Student: The target is the bacterial sulfur carrier protein ThiS: MKIKLNGSEIEVSENISVLELMRMKEFDPGKYVAIVNDDVVPRSKISEITLKKGDEVEIITMMGGG

The starting minibinder is: MRILRIYYSERSRRLYIELDDGSFLVFDVDKGELTAYDNPEPGQVITVRKISDNIVRISMNGKSVDLDLKNKEDLDVEEIIRILNQ

A model of the two together, with the target as the first chain:
Amino acid sequence: MKIKLNGSEIEVSENISVLELMRMKEFDPGKYVAIVNDDVVPRSKISEITLKKGDEVEIITMMGGG
Amino acid sequence: MRILRIYYSERSRRLYIELDDGSFLVFDVDKGELTAYDNPEPGQVITVRKISDNIVRISMNGKSVDLDLKNKEDLDVEEIIRILNQ
Repeated sequence: MKIKLNGSEIEVSENISVLELMRMKEFDPGKYVAIVNDDVVPRSKISEITLKKGDEVEIITMMGGG
Repeated sequence: MRILRIYYSERSRRLYIELDDGSFLVFDVDKGELTAYDNPEPGQVITVRKISDNIVRISMNGKSVDLDLKNKEDLDVEEIIRILNQ
């Protein structure tokens, strides 16, 4: 299925979780947060929230590099 | 209640404040609007205000710190968080 990640369309497996997407793209969940369709995904929920076709995902890092 | 991390999206110009209970506050810099996610209580004790187009003031525990979003690399964000959590 196709989703938009940080403004670019990509192909991913159906029912991919936010955590799986972060791992596949090498975004360390300890340093990055995911926003799905303008909704922030709490760190405790990234393994249980799954993406749908056409979802818009933004993955951003913490300020200060920490 | 403690602030754990602060994130900023230049694309959306939104500031995300992660709290120790896993909840978030989200501040839209252009609209000057603060929204609480999952738990409204943090929005009652933490204030966020737009000072100018690229300067945001965060206040907690009687302390205030200004974030200069155009010079993020010069910010000591860990120190800012430590001050606000005192």

The structures and binding effects here, however plausible, are predictions rather than measurements.

Is the variant changing binder arginine 11 to glutamate and serine 12 to aspartate a stronger or weaker binder than the start?

Tutor: Far weaker, by prediction. Loop residue Arg11 forms a salt bridge with target Glu58, which Ser12 grazes. The variant has no reliable placement, plausibly because two new acids repel that glutamate.

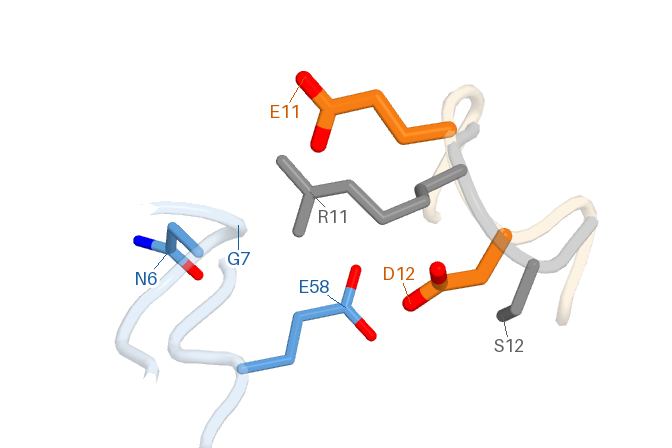
Arginine 11 to glutamate and serine 12 to aspartate, overlaid on the earlier pose, with old side chains gray, new ones orange, and target Asn6, Gly7 and Glu58 blue. Each close-up shows one of several predicted models, with close polar atoms joined by dashes; a bond that most other predictions lack is treated as absent in the text.

Student: Rate leucine 75 to isoleucine with isoleucine 81 to methionine: helps, hurts, or neutral?

Tutor: Helps, in the model, making this the current lead. Loop position 75 still only brushes target Met63, and helix position 81 makes no lasting contact either way. Binder Tyr7 gains packing against target Tyr32, but the changed residues' own contacts don't explain the improvement.

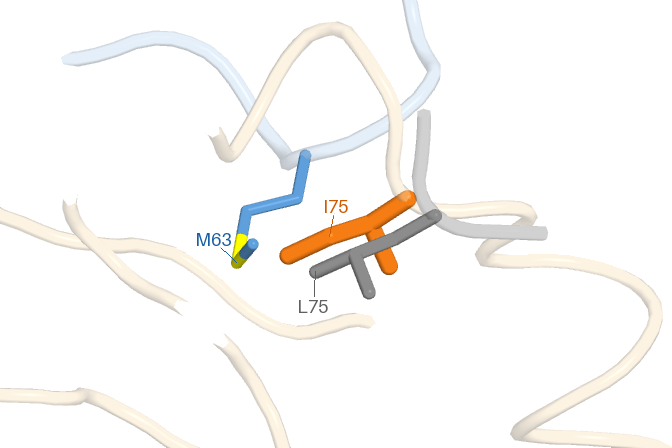
Leucine 75 to isoleucine, with target Met63.

Student: Do isoleucine 6 to methionine and tyrosine 37 to histidine damage the interface?

Tutor: Yes, predicted binding suffers badly, leaving no dependable pose. In the current lead, Ile6 packs against target Met63 and shares a backbone hydrogen bond with it, while Tyr37 hydrogen-bonds to target Asp39 and rests on Val40. Either change could be responsible.

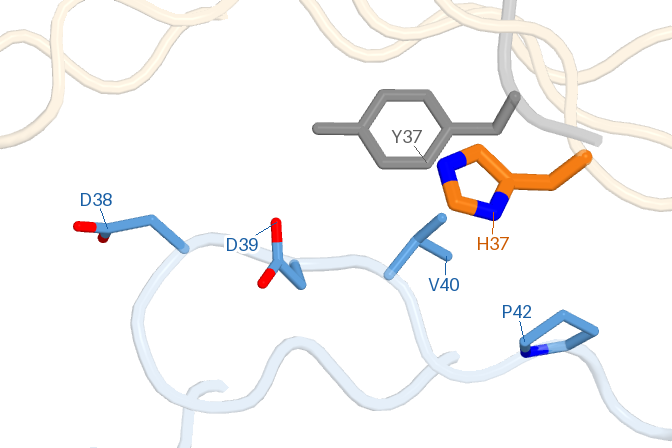
Tyrosine 37 to histidine, with target Asp39 and Val40.

Student: Quick check on leucine 15 to isoleucine and isoleucine 75 to valine: gain, loss, or wash?

Tutor: A predicted loss. Position 15, on the second strand, gives up a faint touch on target Met63, while Val75 packs against it more than isoleucine does. These contacts offer no clear explanation.

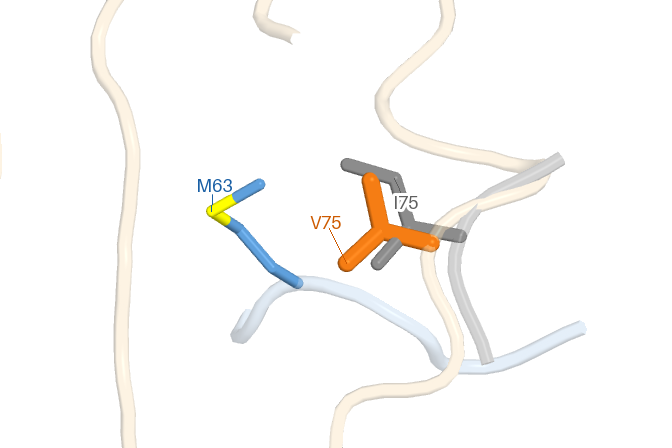
Isoleucine 75 to valine, with target Met63.

Student: True or false: arginine 5 to aspartate with tyrosine 7 to glutamine would boost affinity.

Tutor: False; computed affinity drops sharply. On the first strand, Tyr7 lies against target Tyr32, Val33, Ile60, Thr61 and Met62, while Arg5 packs against Met62 and hydrogen-bonds to the target's Gly30 backbone. The variant docks unconvincingly, perhaps because smaller polar side chains cannot cover this largely hydrophobic patch.

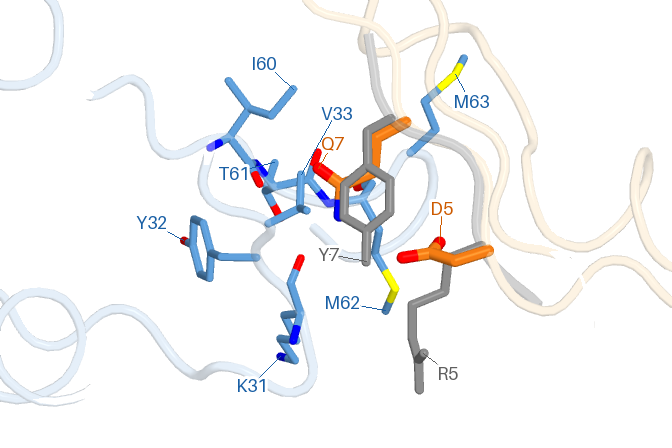
Arginine 5 to aspartate and tyrosine 7 to glutamine, overlaid on the earlier pose, with target Tyr32, Val33, Ile60 and Met62.

Student: Do arginine 5 to glutamate and glutamate 18 to lysine strengthen the binder's hold?

Tutor: No, modelled binding gets much weaker, with no settled pose. Binder Arg5 sits near the like charge of target Arg43, which forms a salt bridge with binder Glu18 on the second strand. Swapping the charges might relieve one repulsion, but probably creates another.

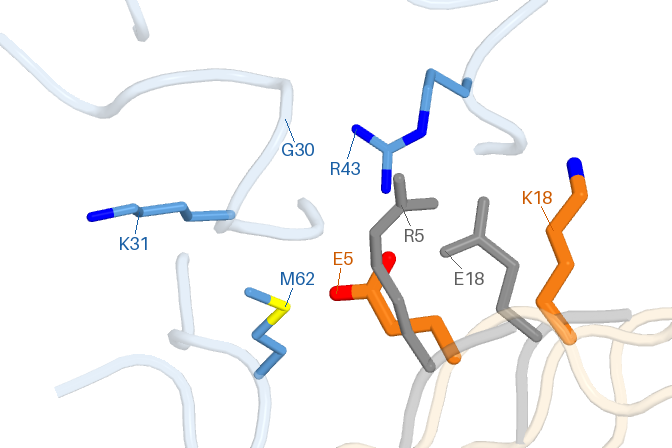
Arginine 5 to glutamate and glutamate 18 to lysine, overlaid on the earlier pose, with target Gly30, Arg43 and Met62.

Student: Is the variant with tyrosine 16 to methionine and glutamate 18 to arginine stronger or weaker than the current lead?

Tutor: Much weaker, as predicted, and its placement is uncertain. Second-strand Tyr16 covers target Ile35, Val40 and Ile60. Methionine may fit that surface less well than a ring, and Arg18 would face the positive target Arg43.

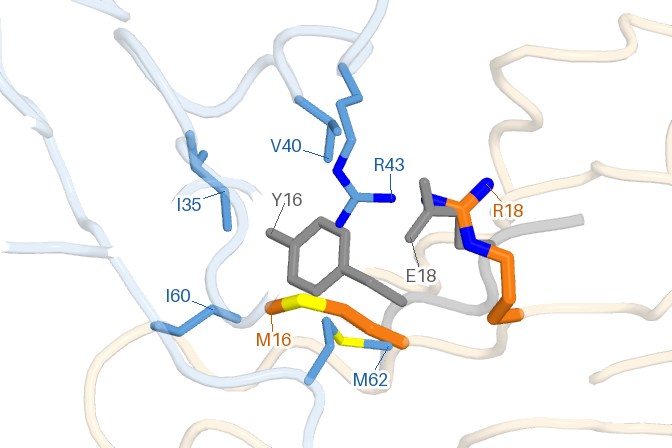
Tyrosine 16 to methionine and glutamate 18 to arginine, with target Ile35, Val40, Arg43 and Ile60.

Student: How would you rate arginine 11 to lysine with tyrosine 16 to glutamate?

Tutor: It hurts predicted binding severely, and no trustworthy pose emerges. In the current lead, Arg11 bridges target Asp38 and Glu58. Lysine keeps the charge, so suspicion falls on an acid facing the hydrophobic patch under Tyr16, though neither change is isolated.

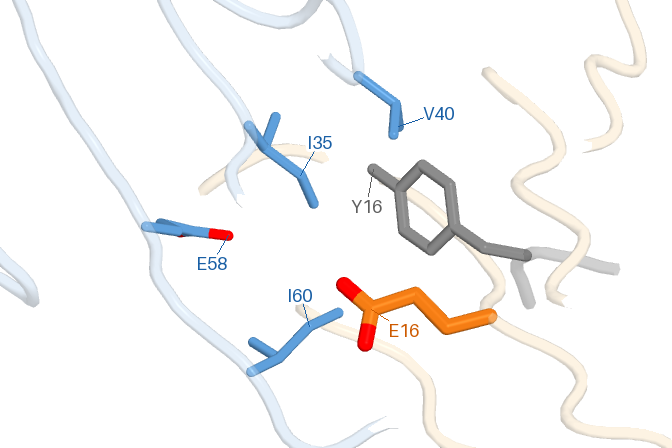
Tyrosine 16 to glutamate, with target Ile35, Val40, Glu58 and Ile60.

Student: Can you tell me whether isoleucine 6 to valine with glutamate 18 to lysine damages the interface?

Tutor: Yes, binding is expected to suffer greatly, with no clear docking. Valine shortens a side chain lying against target Met63, and lysine again replaces target Arg43's acidic partner with a likely source of repulsion.

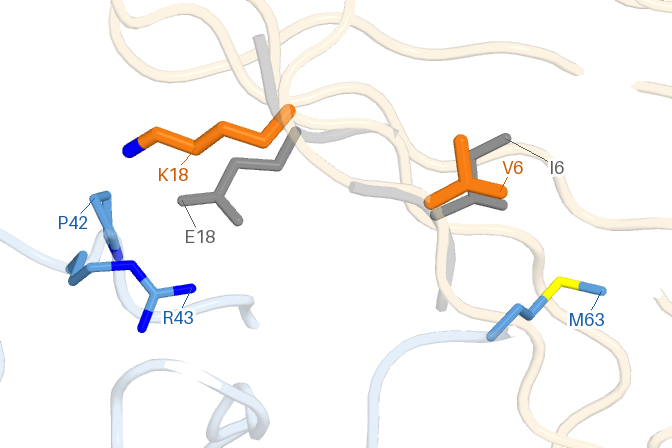
Isoleucine 6 to valine and glutamate 18 to lysine, overlaid on the earlier pose, with target Arg43 and Met63.

Student: Phenylalanine 24 to tryptophan and valine 77 to tryptophan: gain, loss, or wash?

Tutor: A large computed loss. Third-strand Phe24 meets target Val33 and Val40, while Val77, on the binder's second helix, meets target Met63 and Gly64. The variant cannot be placed reliably, suggesting too much bulk at one or both sites.

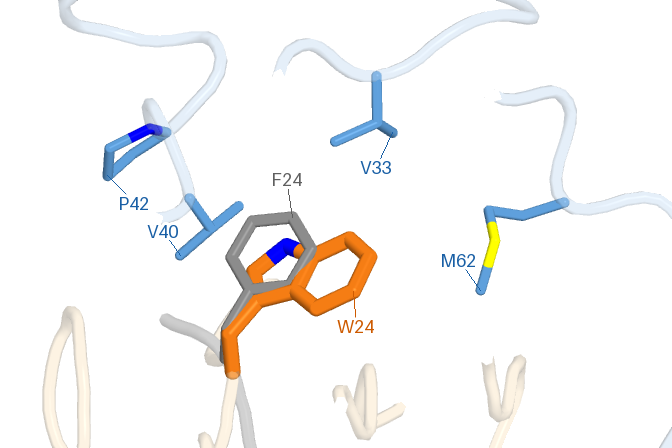
Phenylalanine 24 to tryptophan, with target Val33, Val40 and Pro42.

Student: True or false: tyrosine 7 to phenylalanine with tyrosine 37 to lysine would raise affinity.

Tutor: True, predicted affinity rises, and this becomes the current lead. Phe7 keeps the ring's packing but drops tyrosine's hydrogen bond to target Arg43. Fourth-strand Lys37 loses the contacts with target Asp39 and Val40. Binder Glu18's salt bridge also disappears, while Arg5 gains a hydrogen bond to the target's Pro29 backbone. A less polar ring may suit the hydrophobic patch, but the contacts don't fully explain the gain.

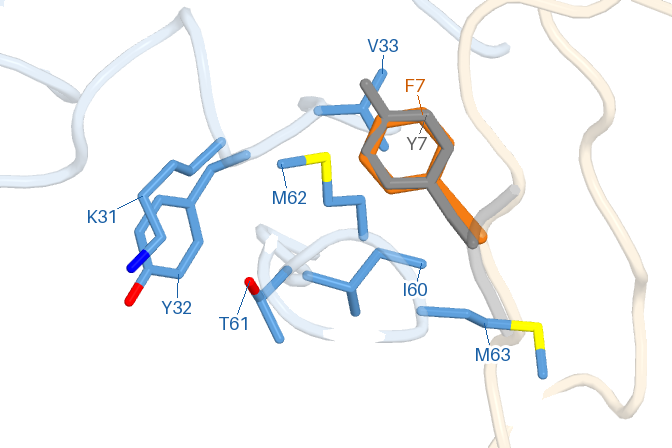
Tyrosine 7 to phenylalanine, with target Tyr32, Val33, Ile60 and Met62.

Student: Do isoleucine 6 to leucine and threonine 35 to serine strengthen the hold?

Tutor: Yes, modelled binding strengthens, so both join the current lead. Leu6 keeps the backbone bond and packing with target Met63, and position 35 has no stable contact before or after. Binder Arg5 loses its bond to target Pro29, but Glu18 regains target Arg43, Phe24 reaches target Pro42, and Lys37 meets target Val40. The sheet may be seating differently.

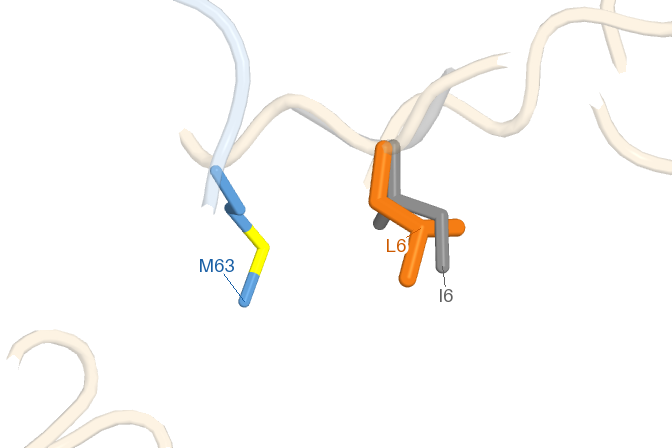
Isoleucine 6 to leucine, with target Met63.

Student: Is the variant with arginine 14 to lysine and lysine 72 to proline stronger or weaker?

Tutor: Neither; it is predicted about on par with the current lead, which stays. Arg14's hydrogen bond to the target's Asp38 backbone fades to a light touch, so it seems dispensable. Loop position 72 only skims target Met63 either way.

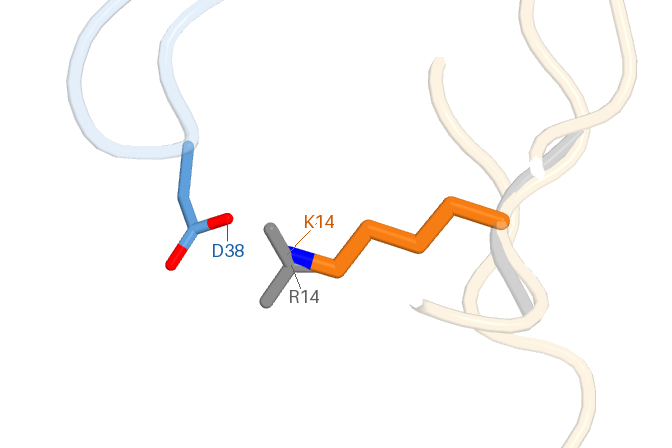
Arginine 14 to lysine, with target Asp38.

Student: Rate leucine 6 to lysine with lysine 37 to serine: helps, hurts, or neutral?

Tutor: Hurts greatly, in the prediction. Lys6 retains the contacts with target Met63, which binder Tyr8 now also packs against, but Ser37 loses Lys37's salt bridge to target Asp39 and scarcely reaches Val40. Binder Val77 leaves target Met63 and Gly64, and Phe24 leaves target Pro42. Both the lost bridge and a charge beside methionine could contribute.

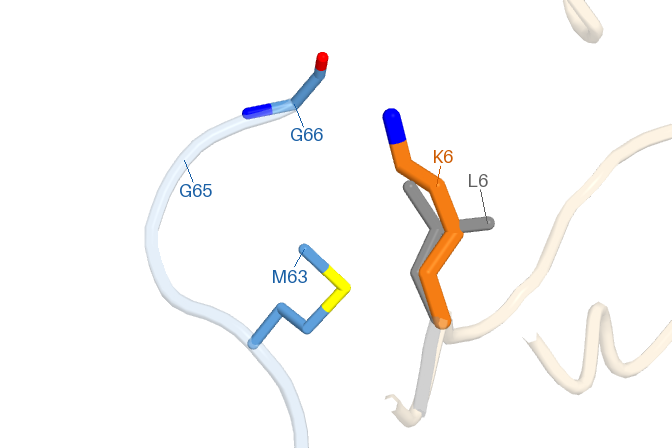
Leucine 6 to lysine, with target Met63, Gly65 and Gly66.

Student: Would phenylalanine 7 to valine with glutamate 18 to serine damage the interface?

Tutor: Yes, computed binding suffers heavily, without a credible pose. Valine probably cannot span the patch that Phe7 covers, and serine cannot form a salt bridge with target Arg43.

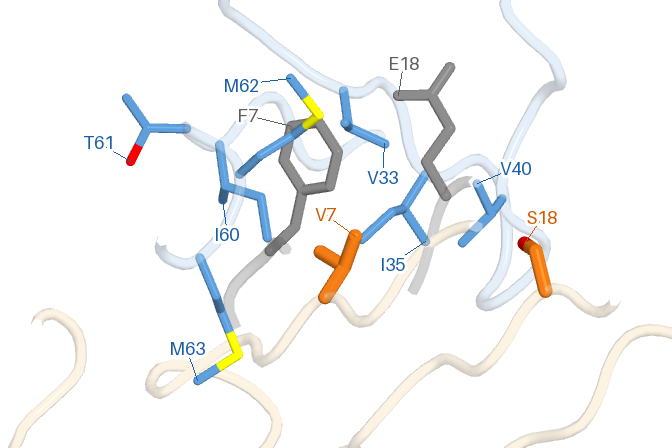
Phenylalanine 7 to valine and glutamate 18 to serine, with target Val33, Ile60 and Met62.

Student: Quick check on arginine 5 to methionine and arginine 11 to tyrosine: gain, loss, or wash?

Tutor: A modelled loss. Met5 keeps the packing against target Met62 and removes a like charge near Arg43. Tyr11, however, trades salt bridges with target Asp38 and Glu58 for a hydrogen bond to Glu56, which may be the greater cost.

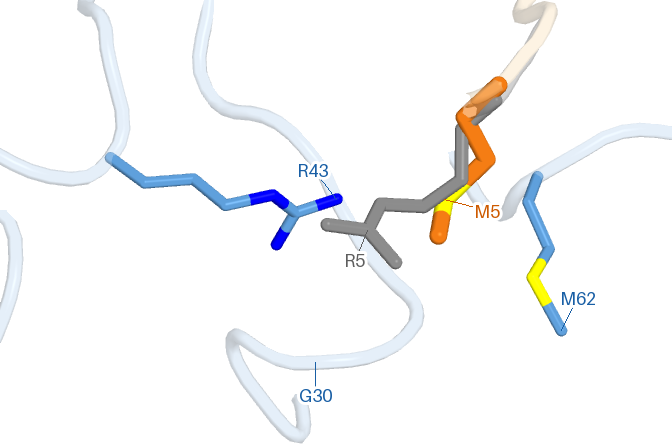
Arginine 5 to methionine, with target Gly30, Arg43 and Met62.

Student: True or false: tyrosine 8 to phenylalanine with arginine 14 to lysine would boost affinity.

Tutor: False; predicted affinity stays about level, and the current lead stands. Either ring at position 8 only grazes target Ile60 and Met63, and Lys14 again gives up the bond to target Asp38 at little apparent cost.

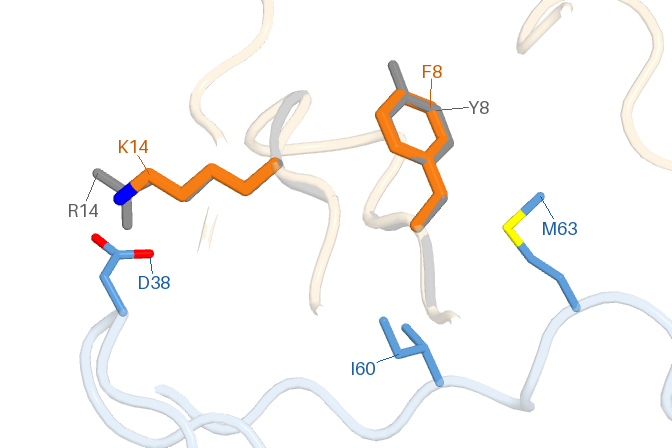
Tyrosine 8 to phenylalanine and arginine 14 to lysine, with target Asp38, Ile60 and Met63.

Student: Which design is best overall?

Tutor: The one carrying Leu6, Phe7, Ser35, Lys37, Ile75 and Met81. Its interface is confidently modelled, and its predicted binding is far better than the start's: MRILRLFYSERSRRLYIELDDGSFLVFDVDKGELSAKDNPEPGQVITVRKISDNIVRISMNGKSVDLDLKNKEDIDVEEIMRILNQ

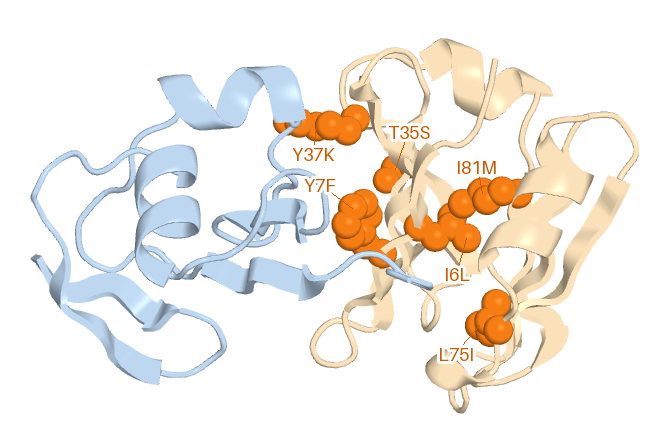
The final complex, with the target pale blue, the binder pale orange, and side chains differing from the start as orange spheres.

Student: What does this target want from a binder?

Tutor: The predictions favor a sheet with a hydrophobic center, though paired changes make individual roles inferences. Binder Phe7, Tyr16 and Phe24 lay aromatic rings across the surface around target Val33, Ile35, Val40 and Ile60. Binder Leu6 pairs its backbone with target Met63, and both Leu6 and the compact Val77 pack against that methionine.

Around this center, they favor complementary charges: binder Arg11 for target Asp38 and Glu58, binder Glu18 for target Arg43, and binder Lys37 for target Asp39. Binder positions 8, 14 and 72 tolerate the changes tried. The predictions argue against acids at 5, 11, 12 or 16, positive charges at 6 or 18, removing the rings at 7 or 16, and tryptophans at 24 and 77 together.